# Substitutions in a minibinder against a Bacteroidota TetR regulator

The target is a TetR family transcriptional regulator from Bacteroidota.

Target sequence: MARSKAFDENEVLDKAVNLFWSKGYNGTSAQDLVDSLGLSRSSLYDTFSDKRTLFIKALQHYRTKMGGAALQMIKQSDNPAQTIKELFKMVINDSCNPEIPKGCFIINSMVELAPSDPEVAAIVNGNAQDMEDAFYQAVKKGQESGQFSTKSNPRAVARLLFNTLSGMRVAARSGMDKKSLDDIVKSQLTLLS

Starting binder: DSFDKLMNKAYTLLYLYRKNGLSKEEKKEYKEASIKFLKEFMKKNGLSHLTNYMQQKLDFNIR

Backbone model:
């Protein structure tokens, strides 16, 4: 059992993330996985069992690495206003770059699968809570330092920030242009002050 | 703006990666060089707080 993997599982999961992000769960065939991941069919299914198990691992892998990087950026910030602005600008830049899949892999998966798959829902909801909590702490820090207005409930502001970020990723999938996305970010940042 | 320059550099690297049709070995070398280049830029420009995020972006998009 131990072995004979001729591949790095993390590298395979990175490729699976990109494929599922681009095509969706239902849009990705078993043959697409074999062709894109650089594994024999037997190695793929010996390691991951089936398409759904691979998808769940890919989704959690993405949450851990990319979601974790976003959380680290927010939590470790000494300048919450700058960090929030940078995060929103990253979403705009990703949305306008044809070399990156549209939307957010986690949000896309929420829309496609969470109503019918409790494991997907758990991953999506866990990410949402982690991001809200990180934004909550950043907003509180900015309120304490005078960067943000103290008239607003910081938990409510955190919810608004995450929903705006998520909505922008969804709108980008339907082709919302950069100017419109810039308008949203400008309005959101104004509301914080 | 150093942030805007960073993003432009990252997306130019991704564009060139896809445009040039690299072999498997060339893809690995390209990813390593791109990561190194961006890390040096971030360090010089006070953007080191973005290092992990940019690393993950390249990992998922240079495959």
């Amino acid at each position: 059992m131990a072995r004979s993997k001729a591949f790095d599982e993390n590298e395979v999961l990175d490729k699976a993330v990109n494929l599922f992000w681009s095509k969706g769960y239902n849009g990705t065939s078993a043959q697409d996985l074999v062709d894109s991941l650089g594994l024999s069919r037997s190695s793929l299914y010996d390691t991951f069992s089936d398409k759904r198990t691979l998808f769940i691992k890919a989704l959690q892998h993405y949450r851990t690495k990319m979601g974790g990087a976003a959380l680290q950026m927010i939590k470790q910030s000494d300048n919450p206003a700058q960090t929030i602005k940078e995060l929103f600008k990253m979403v705009i830049n990703d949305s306008c770059n044809p070399e990156i899949p549209k939307g957010c892999f986690i949000i896309n998966s929420m829309v496609e699968l969470a109503p019918s798959d409790p494991e997907v829902a758990a991953i999506v909801n866990g990410n949402a809570q982690d991001m809200e909590d990180a934004f909550y702490q950043a907003v509180k820090k900015g309120q304490e330092s005078g960067q943000f207005s103290t008239k607003s409930n910081p938990r409510a502001v955190a919810r608004l920030l995450f929903n705006t970020l998520s909505g922008m990723r969804v709108a980008a999938r339907s082709g919302m242009d950069k100017k419109s996305l810039d308008d949203i970010v400008k309005s959101q940042l104004t509301l914080l002050s | 703006d150093s942030f805007d320059k960073l993003m432009n550099k990252a997306y130019t690297l991704l564009y060139l990666y896809r445009k040039n049709g690299l072999s498997k070995e060339e893809k690995k070398e390209y990813k390593e060089a791109s990561i190194k280049f961006l890390k040096e830029f971030m360090k010089k420009n006070g953007l080191s707080h973005l290092t992990n995020y940019m690393q993950q972006k390249l990992d998922f998009n240079i495959r």

All structures and binding effects described here were computed, and none was measured.

## Trial 1: Y53D + F60M

Y53D + F60M was predicted to destabilize the complex severely, and the binder could not be placed reliably. In the starting design, Tyr53 lay against the target's Met66, Ala69, Ala70 and Met90, while Phe60 nestled among the target's Asp14, Val17, His61, Tyr62, Lys65 and Met66. Removing both rings, and putting a charge against a greasy patch, probably cost too much packing.

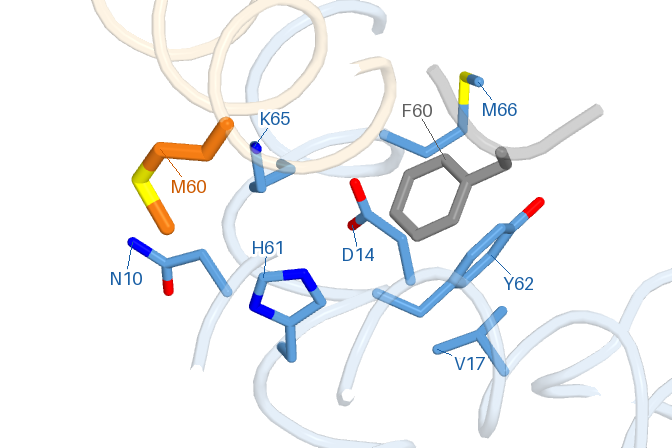
F60M overlaid on the earlier pose near target Val17, Tyr62 and Met66, with the old side chain gray, the new one orange and target residues blue. In every panel, a dashed line is a polar contact in that particular model; the text goes by what most predictions agree on, which may be fewer bonds.

## Trial 2: H49K + Q56W + F60W

With H49K + Q56W + F60W, the design was expected to be a much weaker binder. No dependable pose emerged. Binder His49 had hydrogen-bonded to target Glu86, and binder Gln56 and Phe60 had both rested against target Lys65 and Met66. Two tryptophans a helical turn apart may have overcrowded that surface.

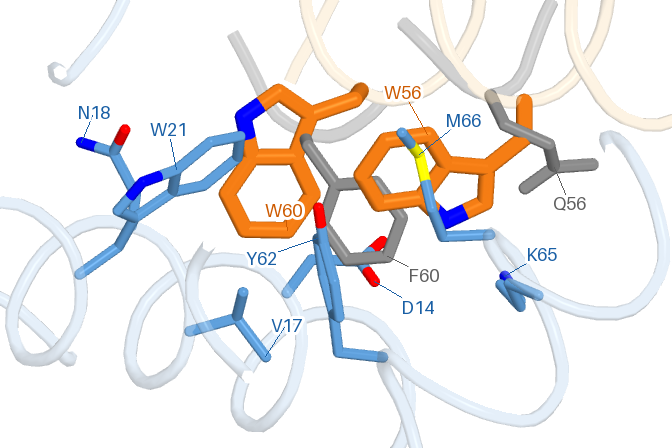
F60W and Q56W near target Tyr62, Lys65 and Met66.

## Trial 3: F3H + N52I + Y53V

F3H + N52I + Y53V was predicted to diminish binding sharply, leaving the binder's position uncertain. Its Phe3 had covered the target's Glu86, Lys89 and Met90, and its Asn52 had hydrogen-bonded to target Gln72. Isoleucine cannot make that side-chain bond, and histidine and valine would probably cover Met90 less well than the original rings.

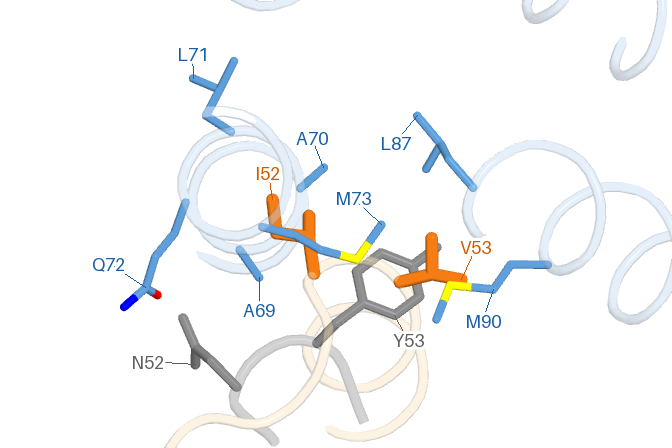
Y53V and N52I overlaid on the earlier pose near target Ala69, Gln72 and Met90.

## Trial 4: D59S + R63S

D59S + R63S was predicted to boost binding and became the best design so far. Binder residue 59 only grazed target Asp14 and Lys65, before and after. At the binder's C-terminus, Arg63 had touched target Lys15 and hydrogen-bonded to Asn18, whereas Ser63 lay against Asp14 and Lys15. Removing a positive charge beside Lys15 may have helped, but the contacts offer no clear explanation.

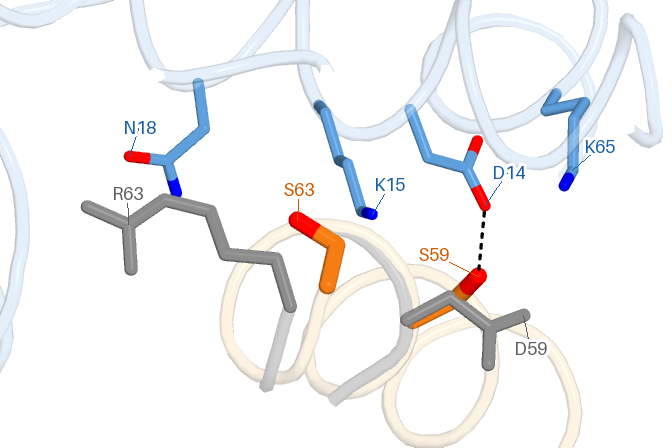
R63S and D59S with target Asp14, Lys15, Asn18 and Lys65.

## Trial 5: Y15M + R18E

A large loss of binding was predicted for Y15M + R18E. Binder Arg18 had formed a salt bridge with target Glu99 and a hydrogen bond to its backbone. Glu18 made no lasting contact, plausibly because the two acids repelled each other, and binder Tyr11 lost its bond to the target's Asp94 backbone. Met15 met Glu99 more fully than Tyr15 had, and new polar contacts appeared elsewhere, but these evidently did not compensate.

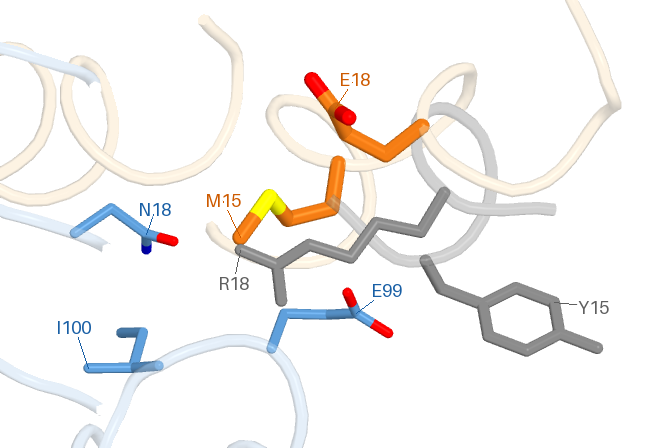
R18E and Y15M near target Glu99 and Ile100.

## Trial 6: L14I + K57Y + N61M

L14I + K57Y + N61M was predicted to stabilize the complex, and all three substitutions were carried forward. Binder Tyr57 traded the lysine's salt bridge with target Asp94 for a hydrogen bond, and also leaned on target Met66. Where Asn61 had made only glancing contact, Met61 settled against the target's Trp21, Ile100 and Pro101. Ile14 stayed peripheral, while Ser63 shifted to bond with target Asn18. Added hydrophobic burial at 57 and 61 is the likeliest explanation, though neither was tested alone.

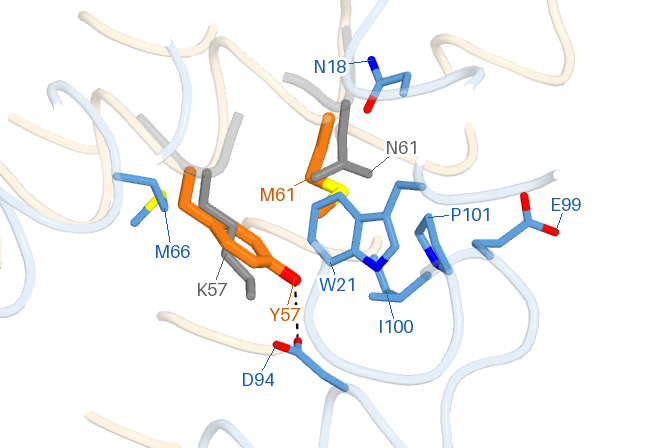
N61M and K57Y with target Trp21, Met66, Asp94, Ile100 and Pro101.

## Trial 7: Y53F + F60D

The Y53F + F60D variant was expected to be a far weaker binder, and its pose was unresolved. Phe53 retained the ring that had spanned the target's surface from Met66 to Met90. Aspartate at 60, however, replaced a well-enclosed ring with a charge close to target Val17 and Asp14. That seems the harsher change, although a role for the Tyr53 hydroxyl cannot be excluded.

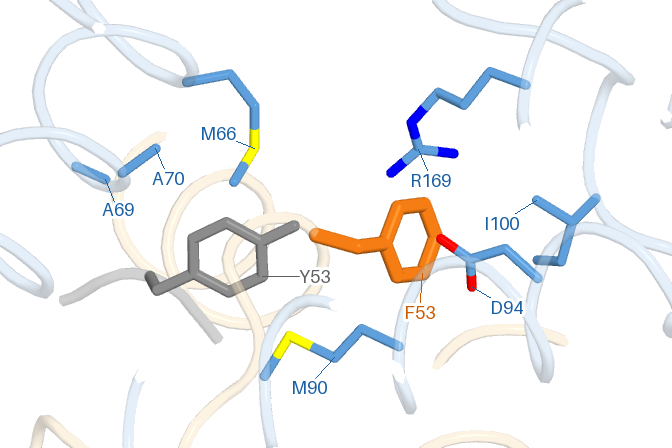
Y53F overlaid on the earlier pose near target Met66, Ala69, Ala70 and Met90.

## Trial 8: H49R + Y53I + Q56E

H49R + Y53I + Q56E was predicted to destabilize the complex greatly. No trustworthy placement was found. Arginine could in principle pair with target Glu86, the partner of His49, and glutamate with target Lys65, beside Gln56. Isoleucine, though hydrophobic, probably lacked the breadth with which Tyr53 covered the target's Met66, Met73 and Met90.

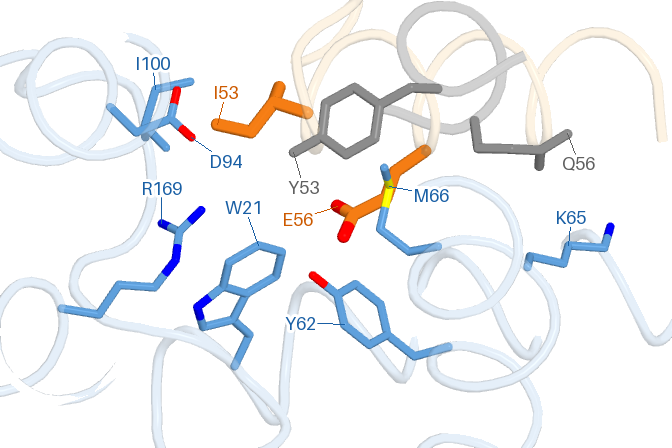
Y53I and Q56E overlaid on the earlier pose, with target Tyr62, Lys65 and Met66.

## Trial 9: F3V + Y11M + R18N

Predicted binding fell steeply with F3V + Y11M + R18N, which had no convincing pose. Binder Tyr11 had lain along target Asn93, Asn97 and Ile100 while hydrogen-bonding to the side chain and backbone of Asp94. Methionine lacks its hydroxyl, valine is smaller than Phe3, and asparagine lacks Arg18's reach and charge. The first helix may therefore have loosened along its whole length.

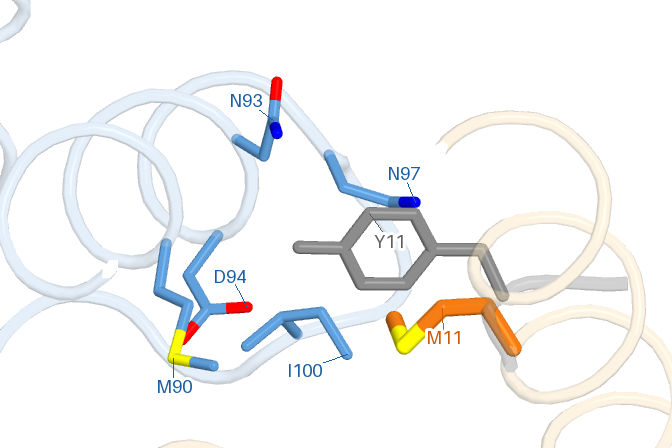
Y11M overlaid on the earlier pose near target Asn93, Asp94, Asn97 and Ile100.

## Trial 10: D1S + Q56E

D1S + Q56E was predicted to leave binding essentially unchanged and was not kept. Ser1 gave up the aspartate's salt bridge with target Lys89. Binder Glu56 preserved the glutamine's contacts with target Lys65, Met66 and Ala69 and added a salt bridge to Lys65. The effects may have cancelled, or both may have been small. This tolerance suggests that Q56E was not the main problem in trial 8.

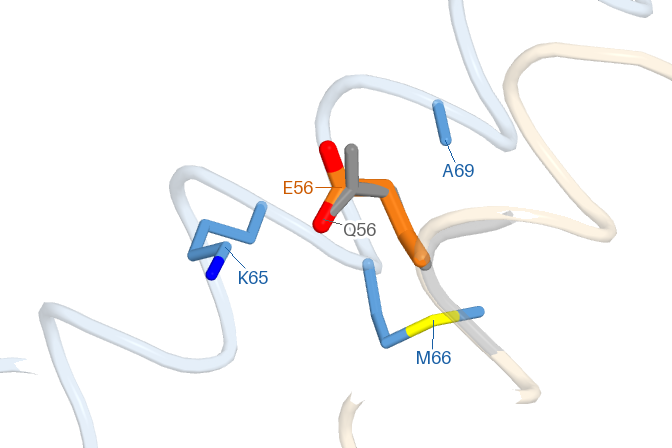
Q56E with target Lys65, Met66 and Ala69.

## Trial 11: D4N + R18K + Y57H

D4N + R18K + Y57H was expected to bind about as well as the best design so far, which stayed in place. Binder Asn4 lost the aspartate's salt bridge to target Lys89. Lys18 lost the one to target Glu99 but still touched that residue and bonded to its backbone. His57, like tyrosine, contacted target Met66 and hydrogen-bonded to Asp94. These salt bridges thus appeared dispensable, although small gains elsewhere may have offset their loss.

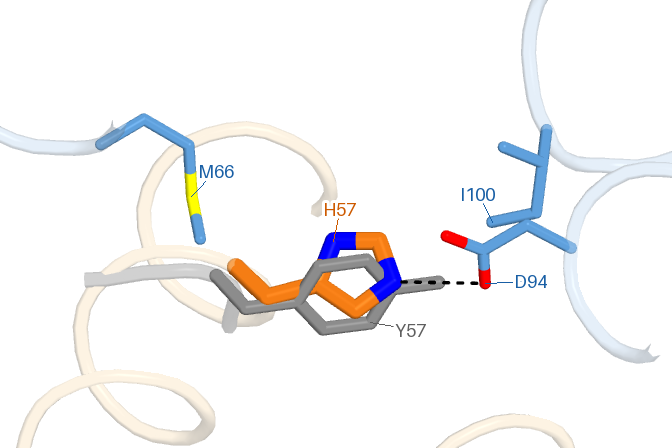
Y57H with target Met66, Asp94 and Ile100.

## Trial 12: M7A + N52Q

M7A + N52Q was predicted to diminish binding greatly. Binder Met7 had pressed against target Met90, whereas alanine merely brushed Asn93. Gln52 lost the asparagine's hydrogen bond to target Gln72 and hardly engaged the surface. Either a gap beside Met90 or the poor fit of the longer amide could have been responsible.

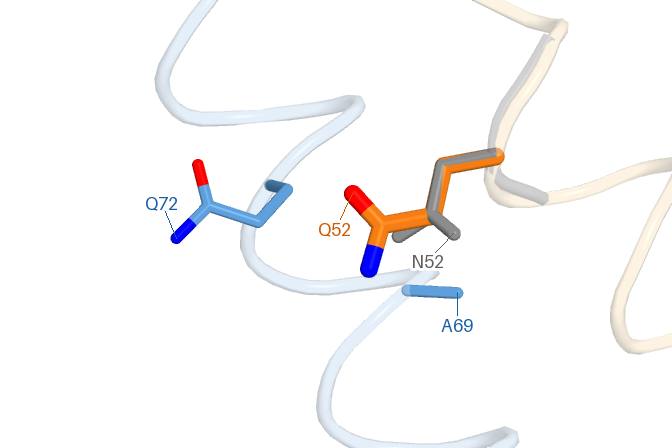
N52Q near target Ala69 and Gln72.

## Trial 13: R18K + M54Y + Q56V

R18K + M54Y + Q56V was expected to give a stronger binder, and it became the best design so far. Binder Tyr54 rested on target Met90, which Met54 had scarcely reached. Val56 kept the glutamine's contacts with target Lys65, Met66 and Ala69, and Lys18 again held the Glu99 backbone. Binder Met7 gained contact with target Lys89 and Asn93, as did Ile14 with Ile100. Since R18K had also appeared in a neutral trial, better nonpolar packing at 54 or 56 is a reasonable inference.

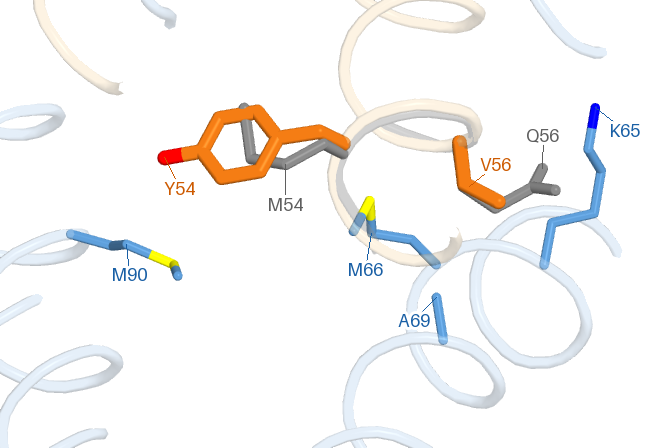
Q56V and M54Y with target Lys65, Met66, Ala69 and Met90.

## Trial 14: M7W + Y11T + S63L

For M7W + Y11T + S63L, the prediction was a strongly destabilized complex. Binder Trp7 contacted target Asn93, Asp94 and Asn97, abandoning Lys89 and Met90. Thr11 bonded to Asn97 but lost the tyrosine's hold on Asp94 and Ile100. Leu63 touched target Asp14, Lys15 and Asn18 without the serine's hydrogen bond. Binder Ile14 and Lys18 also lost packing, suggesting that the first helix sat less snugly.

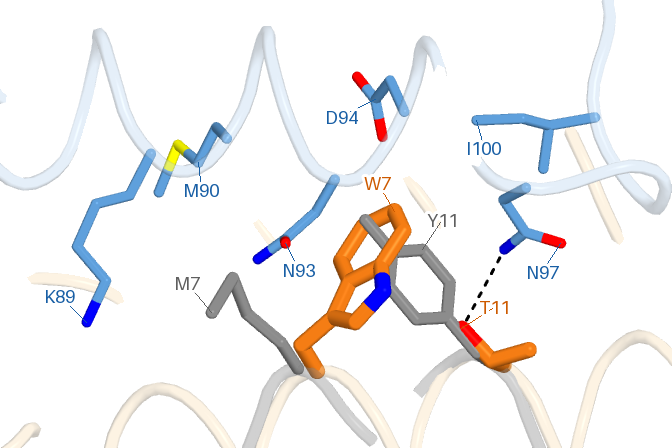
Y11T and M7W near target Met90, Asn93, Asp94 and Asn97.

## Trial 15: K18L + L50S + F60W

K18L + L50S + F60W was expected to make a much weaker binder, with no well-defined pose. Leucine cannot donate a side-chain hydrogen bond to the target's Glu99 backbone, and serine would expose much of what Leu50 had covered on target Met73, Glu86 and Met90. Tryptophan may again have been too large at 60, though it was never tested alone.

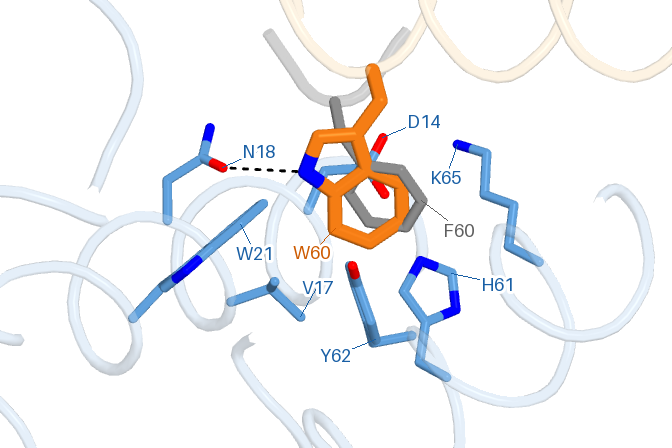
F60W near target Val17, Trp21, His61 and Tyr62.

## Trial 16: F3A + Y11S + Y53V

F3A + Y11S + Y53V was predicted to diminish binding drastically, and the binder could not be positioned with any certainty. All three substitutions replaced rings with small side chains, presumably stripping cover from target Met90 and its neighbors and breaking Tyr11's bonds to target Asp94.

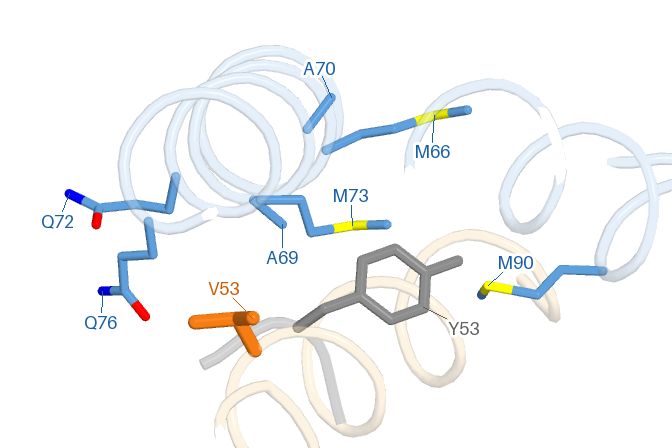
Y53V near target Met66, Ala69, Ala70, Met73 and Met90.

## The best design and what the target favors

The best design came from trial 13 and carried L14I + R18K + M54Y + Q56V + K57Y + D59S + N61M + R63S. It was expected to be a much stronger binder than the starting design, and its interface was modelled with confidence.

Final binder: DSFDKLMNKAYTLIYLYKKNGLSKEEKKEYKEASIKFLKEFMKKNGLSHLTNYYQVYLSFMIS

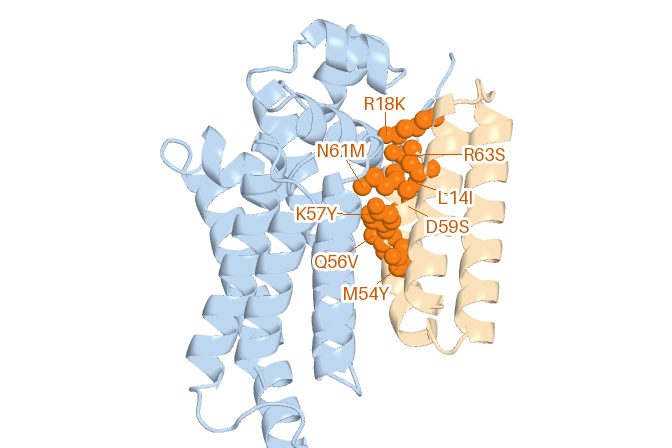
The final complex, with the target pale blue, the binder pale orange and substituted side chains as orange spheres.

The predictions favored keeping four binder aromatics: Phe3 over target Lys89 and Met90, Tyr11 bonded to Asp94, Tyr53 across Met66, Met73 and Met90, and Phe60 beside Val17 and Tyr62. Every variant that altered one fared far worse, though always with other substitutions present.

Around these, the predictions favored hydrophobic cover of target Met90 by binder Met7, Leu50 and Tyr54, and of target Trp21, Ile100 and Pro101 by Met61. Binder position 57 suited a ring able to hydrogen-bond to Asp94, and position 18 a long, positive donor for the Glu99 backbone. His49 and Asn52, facing target Glu86 and Gln72, were best left alone. Position 56 accepted glutamine, glutamate or valine, serines suited 59 and 63, and the salt bridges to target Lys89 seemed individually expendable.

The changes to avoid, by these predictions, were shrinking the aromatics or replacing them with acids, placing tryptophan at binder positions 7, 56 or 60, and pointing an acid at target Glu99.